Reading a nanobody interface on Phi92_gp024

An isoleucine in a loop of the target protein Phi92_gp024 marks this binding site, lying between a strand on one side and a helix on the other. We follow a nanobody, the binder, as a script swaps its residues. All structures and outcomes here are model predictions, and none comes from an experiment.

Target sequence: MYKLYKGKDKFTGNTSGFYVTPRGVAVFDWIPGTPDREMISLVKLSEQEYTYGDITTFYSRAENPKLIAEWE

Starting binder: EVQLVESGGGLVQPGGSLRLSCAASGSGFDIVVSAWYRQAPGKGRELVAGINAGGSTHYADSVKGRFTISRDNAKNTLYLQMNSLRPEDTAVYYCAFFVKRGGSYYLSTYWGQGTLVTVSS

Predicted starting complex, target first:
Amino acid sequence: MYKLYKGKDKFTGNTSGFYVTPRGVAVFDWIPGTPDREMISLVKLSEQEYTYGDITTFYSRAENPKLIAEWE
Amino acid sequence: EVQLVESGGGLVQPGGSLRLSCAASGSGFDIVVSAWYRQAPGKGRELVAGINAGGSTHYADSVKGRFTISRDNAKNTLYLQMNSLRPEDTAVYYCAFFVKRGGSYYLSTYWGQGTLVTVSS
């Protein structure tokens, strides 16, 4: 199960994406003005290039995360 | 520090072509995704094309078949070849690099200043 969240990043104070996967969590800046559909496409394009942190990274950094998309 | 410099914008007639370049400088980072965005007057910024480190690409439906994204790894330069240009392609074009440093799970985004493309008779 793969999930993409959008939310405030407690560490930076900015809007970030949180890509939650079986391998862990990748965190990235949410690009201003980018539609959710296009961010999903960029995440899938980058899948094999991410470095993944522990799942606790999502719990500690994300404030009020909103699920944007999920897939298998 | 990562710095991005775009070039290649200009005025072109409908049906014409332009090639945009985005040169990246700096060290200590790995590029995960490079992308071109554009913003027309009075509109939001939209994704045009992206390319990952392995060379896989993505294009917005509105440019598919007309635009080609590519990069030169030796020069750390991102390109956008724009063919069959239309008036609706008129926009400021921005390059964006999503980079990681070391083994970090966090990707930072860097933007260029933008280069204007005007497609008009």

Residues are numbered sequentially along each chain, without an antibody scheme. At the start, the binder's Tyr37, Phe98 and Trp111 gather around that isoleucine, Ile31. The binding loops CDR1 and CDR2 face the target's helix near Leu45 and Glu49, while CDR3 runs along its strand at Val27. Each step modifies the best design so far, called the parent.

Q: What happens with Tyr105Glu and Leu107Glu, both in CDR3?

A: Predicted affinity decreases, so the parent stays. Both original residues make backbone hydrogen bonds with target Val27. Tyr105 also lies against the target's Tyr52 and bonds to its Arg61, while Leu107 covers its Phe28 and Tyr50. The variant cannot be placed reliably, perhaps because carboxylates suit this largely nonpolar surface poorly.

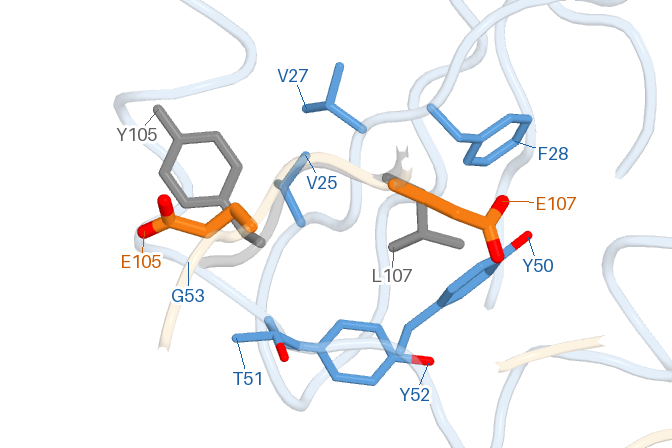
Tyr105Glu and Leu107Glu near target Val27, Phe28, Tyr50 and Tyr52, with old side chains gray, new ones orange and target residues blue. Throughout, dashed lines are the polar contacts of just the one model drawn; the text goes by what most predictions agree on, which may be fewer bonds.

Q: How do Ala35Phe in CDR1 and Ala53Thr in CDR2 fare?

A: They are predicted to strengthen binding, and both enter the parent. Ala35 has no steady contact, whereas phenylalanine reaches target Ile31 and Leu42. Thr53 keeps alanine's contact with target Glu49 and adds a hydrogen bond to it. Either the filled hydrophobic space or the new bond could account for the gain.

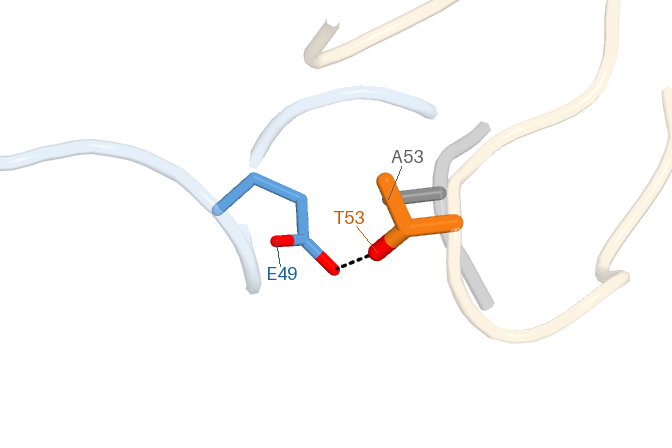
Ala53Thr beside target Glu49.

Q: What about Gly54Ala in CDR2 with Phe98Glu in CDR3?

A: Predicted affinity decreases sharply, and the swaps are dropped. Gly54 makes no lasting contact, but Phe98 rests on target Ile31 and Leu42. No dependable pose emerges for the variant. Burying a charge among those side chains is a plausible cost, though the alanine may contribute.

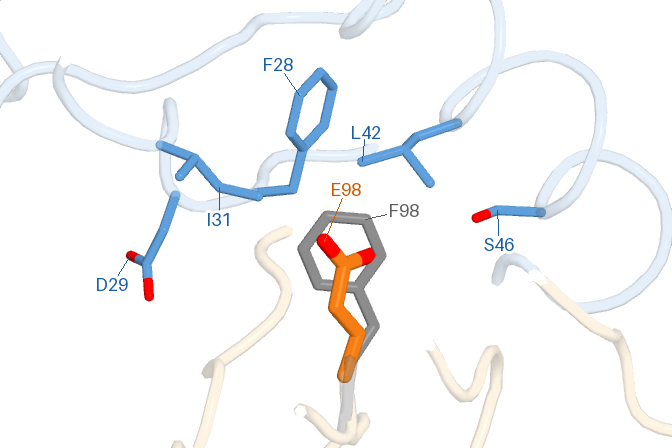
Phe98Glu laid onto the parent's pose, near target Phe28, Ile31 and Leu42.

Q: What follows from His58Phe in CDR2 and Tyr106Trp in CDR3?

A: The pair is predicted to weaken binding greatly, leaving the parent unchanged. His58 touches target Ser41, and Tyr106 lies on target Val27 and Phe28 while hydrogen bonding to Asp29. The variant's placement is uncertain, but both swaps alter ring size and polar groups, suggesting that aromatic character alone is not enough.

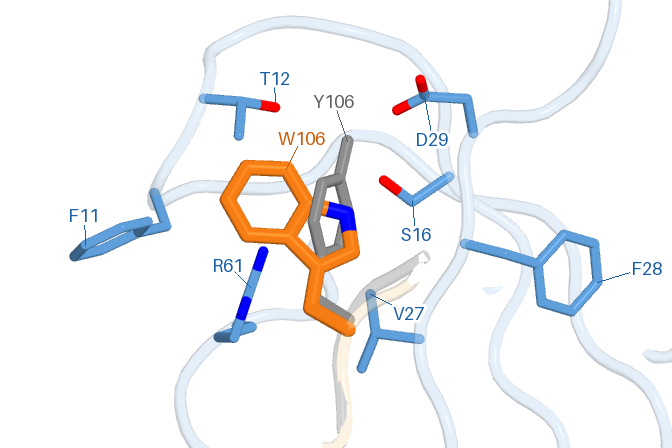
Tyr106Trp among target Thr12, Val27, Phe28 and Asp29.

Q: Where do Thr53Ala and Ser56Ile in CDR2, together with Phe98Leu, lead?

A: To a decrease in predicted affinity, so none is kept. Ile56 settles against target Leu45, which serine only grazes. However, Ala53 gives up the hydrogen bond to target Glu49, and Leu98 loses the ring's hold on target Ile31 and Leu42. These losses appear to outweigh the added contact.

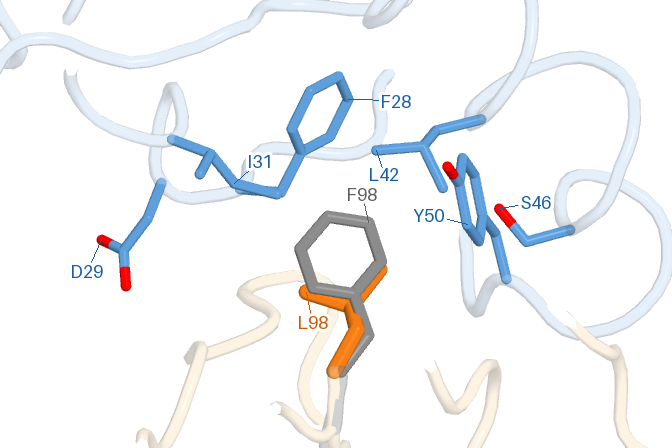
Phe98Leu with target Phe28, Ile31, Leu42 and Tyr50.

Q: What if CDR3 takes Phe98Trp and Thr109Ser?

A: Predicted affinity increases, and this becomes the parent. Trp98 retains contact with target Ile31 and Leu42, extends to Phe28 and Met39, and hydrogen bonds to the Asp29 backbone. A larger ring bearing an NH donor seems well matched to this pocket. Ser109 preserves threonine's hydrogen bonds to target Asp29 and also nestles against it, so this step alone cannot divide the credit.

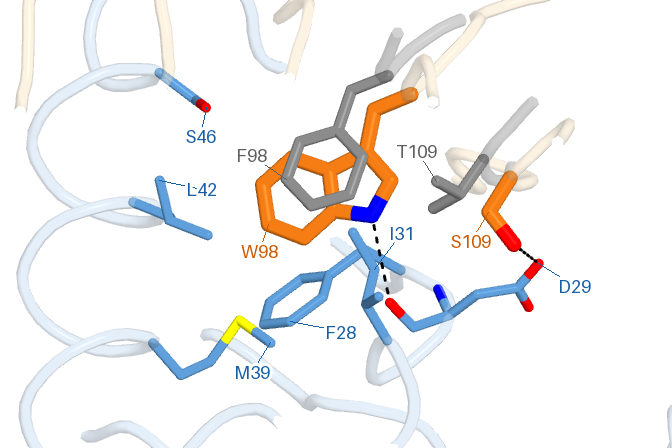
Phe98Trp and Thr109Ser near target Phe28, Asp29, Ile31, Met39 and Leu42.

Q: How does the binder respond to Ser56Tyr and Trp98Gln?

A: With a large decrease in predicted affinity, and the parent stands. Position 56 only brushes target Leu45 either way. Gln98 still bonds to the target's Asp29 backbone but loses the ring's hydrophobic contacts, and the binder's Tyr37, Ser109 and Trp111 lose interactions too. The hydrogen bond apparently cannot substitute for filling the pocket.

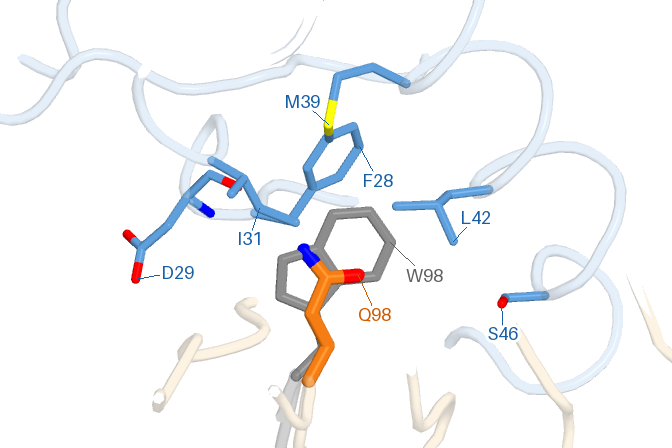
Trp98Gln near target Phe28, Asp29, Ile31 and Met39.

Q: What do Gly103Ser and Ser104Met do in CDR3?

A: They are predicted to weaken binding substantially and are discarded. Both positions merely skim target Thr51 before and after, so the contacts do not explain the result.

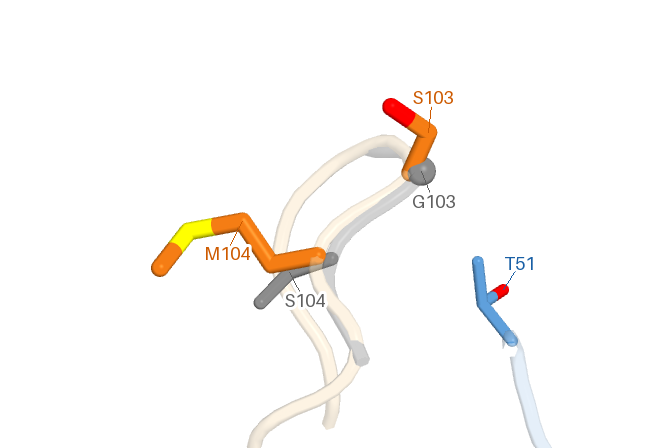
Gly103Ser and Ser104Met beside target Thr51.

Q: What comes of a swap in each loop, Phe35Leu, Asn52Gly and Gly103Arg?

A: Together they are predicted to strengthen binding, and all three carry forward. The contacts offer no clear reason. Leu35 keeps target Leu42 but loses Ile31, Gly52 surrenders asparagine's packing and hydrogen bond with target Leu45, and Arg103, like glycine, hardly reaches target Thr51. The binder's Ser109 does gain contact with target Ile31, but its Val33 and Tyr106 lose some packing.

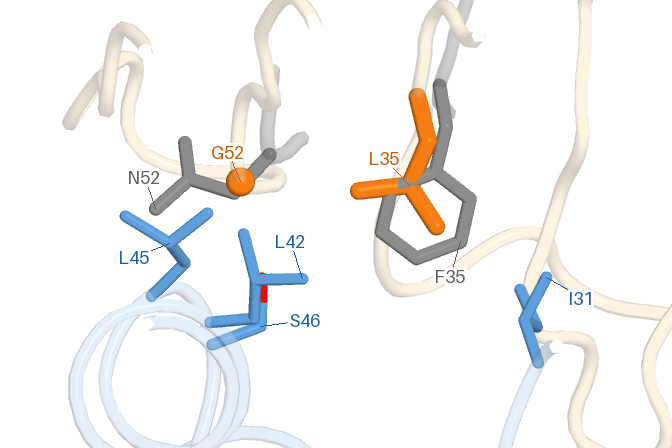
Phe35Leu and Asn52Gly near target Ile31, Leu42, Leu45 and Ser46.

Q: How about Val33Ile in CDR1 with Tyr106Ile?

A: Predicted affinity decreases, and neither is adopted. Ile33 spreads from target Leu45 onto Leu42 and Ser46. Ile106, lacking tyrosine's ring and hydroxyl, loses the hydrogen bond to target Asp29 and most of the contact with Val27. The binder's Trp98 also loses its bond to that aspartate. Extra contact on the helix seems not to repay a looser grip on the strand.

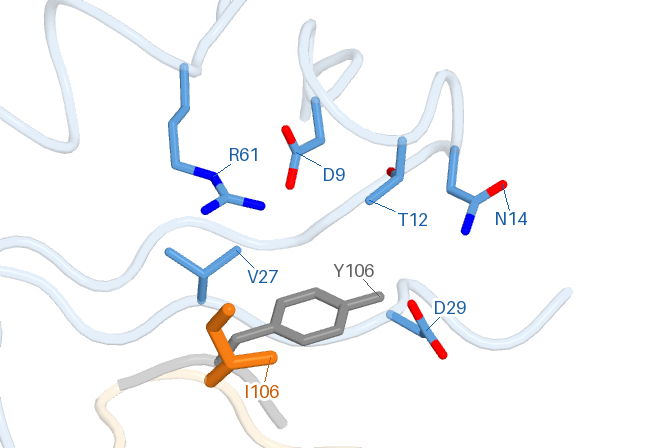
Tyr106Ile near target Thr12, Val27, Asp29 and Arg61.

Q: What is the effect of Gly102Asp alone, in CDR3?

A: It is predicted to weaken binding, so glycine stays. A faint contact with target Thr51 disappears, and the binder's Ser109 no longer rests on target Ile31. The loop may need glycine's flexibility here, or may tolerate the charge poorly.

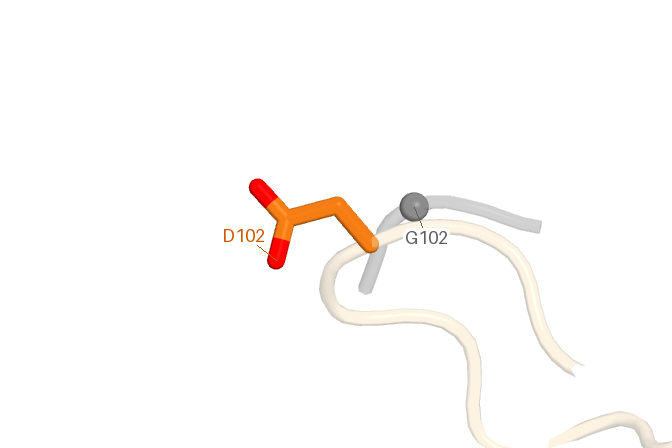
Gly102Asp, with no target residue close enough to draw.

Q: What happens when Leu35Arg accompanies Ile51Val in CDR2?

A: Predicted affinity decreases, and the parent is retained. Arg35 still meets target Leu42, and position 51 remains marginal to target Leu45. However, the binder's Trp98, Leu107 and Ser109 all lose hydrogen bonds to target Asp29. A charge in the hydrophobic patch may disturb the neighboring strand pairing, although the swaps are not tested separately.

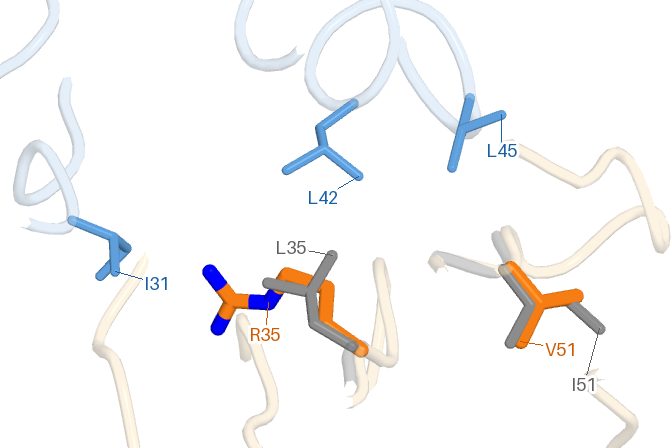
Leu35Arg and Ile51Val near target Ile31, Leu42 and Leu45.

Q: And Leu35Val by itself?

A: Predicted affinity is essentially unchanged, and leucine stays. Both side chains touch target Leu42 without reaching Ile31, which may explain the tie. Elsewhere, the binder's Val33 gains contact with target Tyr50, while some hydrogen bonding to target Asp29 is lost.

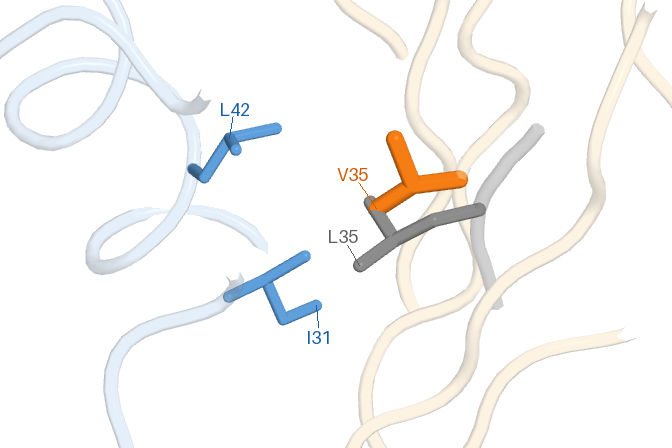
Leu35Val beside target Ile31 and Leu42.

Q: What results from Val32Leu in CDR1 and Ser109Asp?

A: A steep decrease in predicted affinity rules the pair out. In the parent, Val32 touches target Tyr50 and bonds through its backbone to target Ser46, while Ser109 hydrogen bonds to target Asp29. The variant has no trustworthy pose. Repulsion between the aspartates is a reasonable guess, but the bulkier leucine could also interfere.

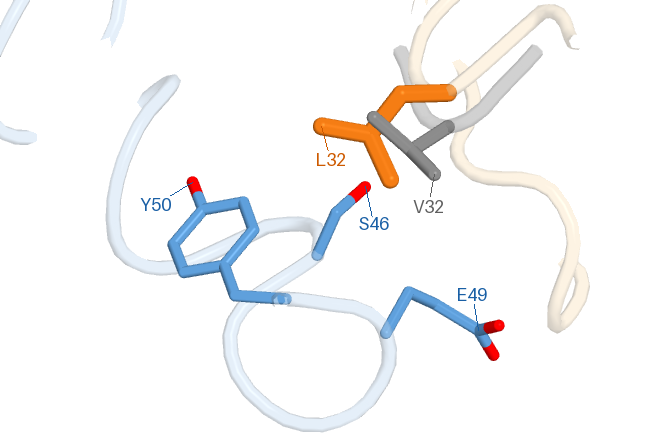
Val32Leu near target Ser46, Glu49 and Tyr50.

Q: What if Thr53Ala and Trp98Phe restore two starting residues?

A: This is predicted to weaken binding, so the parent holds. Ala53 still touches target Glu49 but lacks the backbone hydrogen bond that Thr53 now makes to target Ser46. Phe98 keeps target Phe28 and Ile31, yet loses Met39, Leu42, Val43 and the bond to Asp29. That supports tryptophan as the better fit, without isolating its effect.

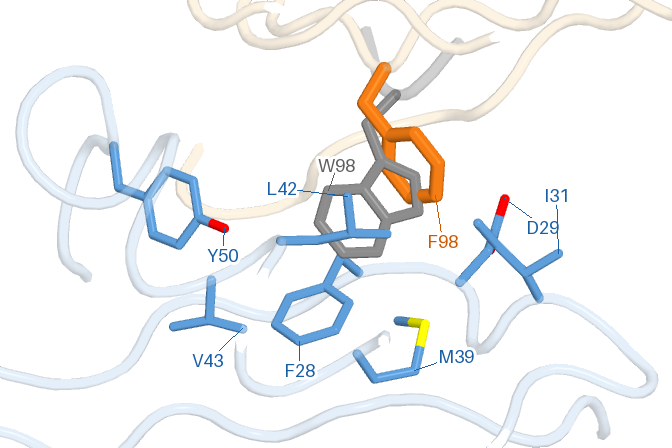
Trp98Phe among target Phe28, Asp29, Ile31, Met39, Leu42 and Val43.

Q: What does Leu35Phe do on its own?

A: It is predicted to strengthen binding and joins the parent. The ring spans target Ile31 and Leu42, whereas leucine reaches only the latter, so broader hydrophobic coverage is the likely benefit. This also suggests that the earlier triple swap owes its gain to Asn52Gly, Gly103Arg or both.

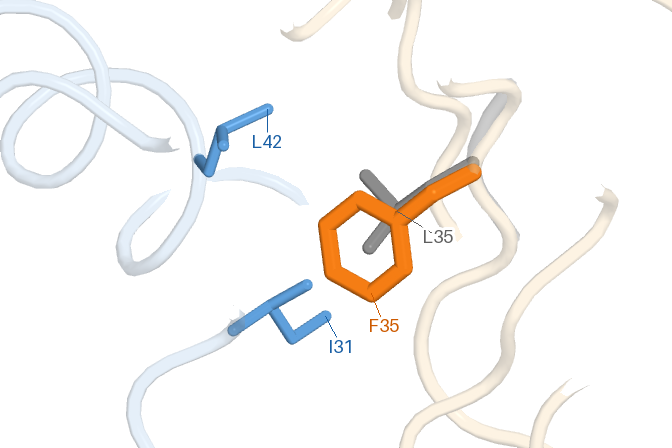
Leu35Phe beside target Ile31 and Leu42.

Q: How do Phe35Gln and Ile51Leu compare with that parent?

A: Predicted affinity decreases greatly, and both are set aside. The variant cannot be positioned with confidence. Since Ile51 scarcely meets target Leu45, suspicion falls mainly on putting a polar amide where a ring covers target Ile31 and Leu42, though Leu51 may share the blame.

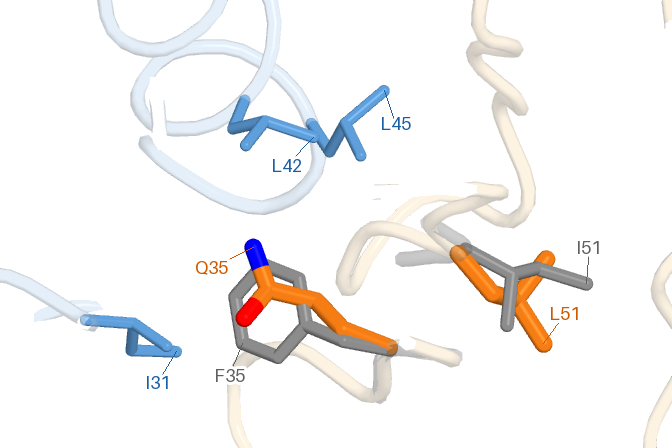
Phe35Gln and Ile51Leu laid onto the parent's pose, near target Ile31, Leu42 and Leu45.

Q: What does His58Met bring?

A: The swap is predicted to weaken binding, so histidine remains. His58 touches target Ser41 and Leu42 and hydrogen bonds to Glu38. Methionine lies against all of these and target Leu45 as well, but cannot make that bond. A polar partner for the glutamate seems to matter more than added packing.

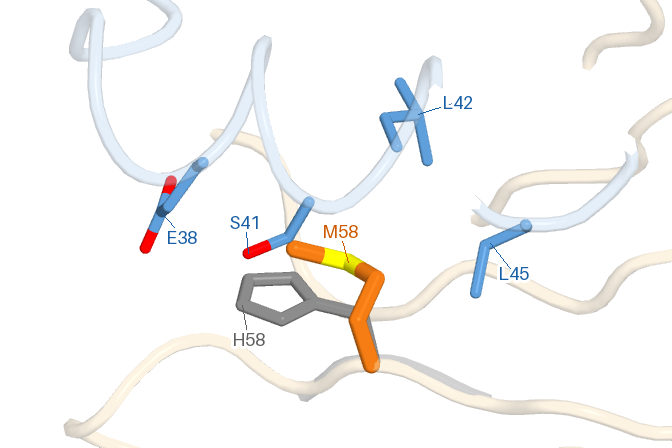
His58Met near target Glu38, Ser41, Leu42 and Leu45.

The best design overall is the parent produced by Leu35Phe. Relative to the start it carries Ala35Phe, Asn52Gly, Ala53Thr, Phe98Trp, Gly103Arg and Thr109Ser. Its predicted affinity is far higher, and its interface is modelled with confidence.

Final binder: EVQLVESGGGLVQPGGSLRLSCAASGSGFDIVVSFWYRQAPGKGRELVAGIGTGGSTHYADSVKGRFTISRDNAKNTLYLQMNSLRPEDTAVYYCAFWVKRGRSYYLSSYWGQGTLVTVSS

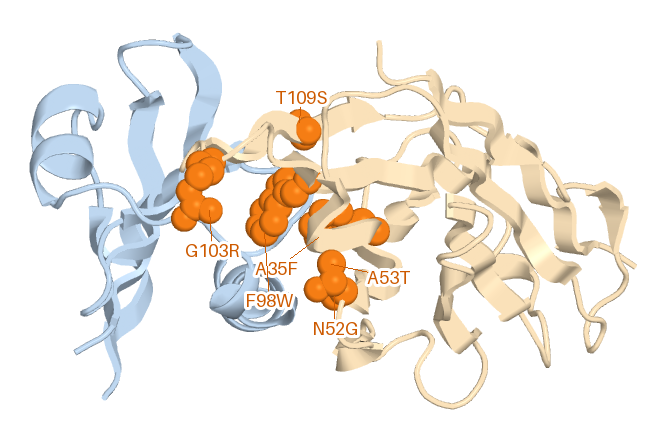
The whole final complex, with the target pale blue, the binder pale orange and side chains that differ from the start as orange spheres.

The predictions favor a binder that covers the hydrophobic patch around target Ile31 with aromatic rings: phenylalanine at 35 and tryptophan at 98, flanked by the framework's Tyr37 and Trp111. Along the target's strand, they favor backbone pairing through the binder's Tyr105 and Leu107, with Tyr106 and Ser109 offering neutral hydroxyls to target Asp29. On the helix side, they favor a hydrogen bonding partner for target Glu38 at position 58, while the binder's Val32 and Thr53 hold target Ser46 through their backbones.

The predictions disfavor charged or polar replacements at 35 and 98, and variants with acidic residues at 102, 105, 107 or 109, although most of that evidence comes from combined swaps. They also argue against trading the hydrogen bonds of His58 or Tyr106 for hydrophobic bulk, and against assuming that binder positions 102 to 104 can change freely just because they make little contact.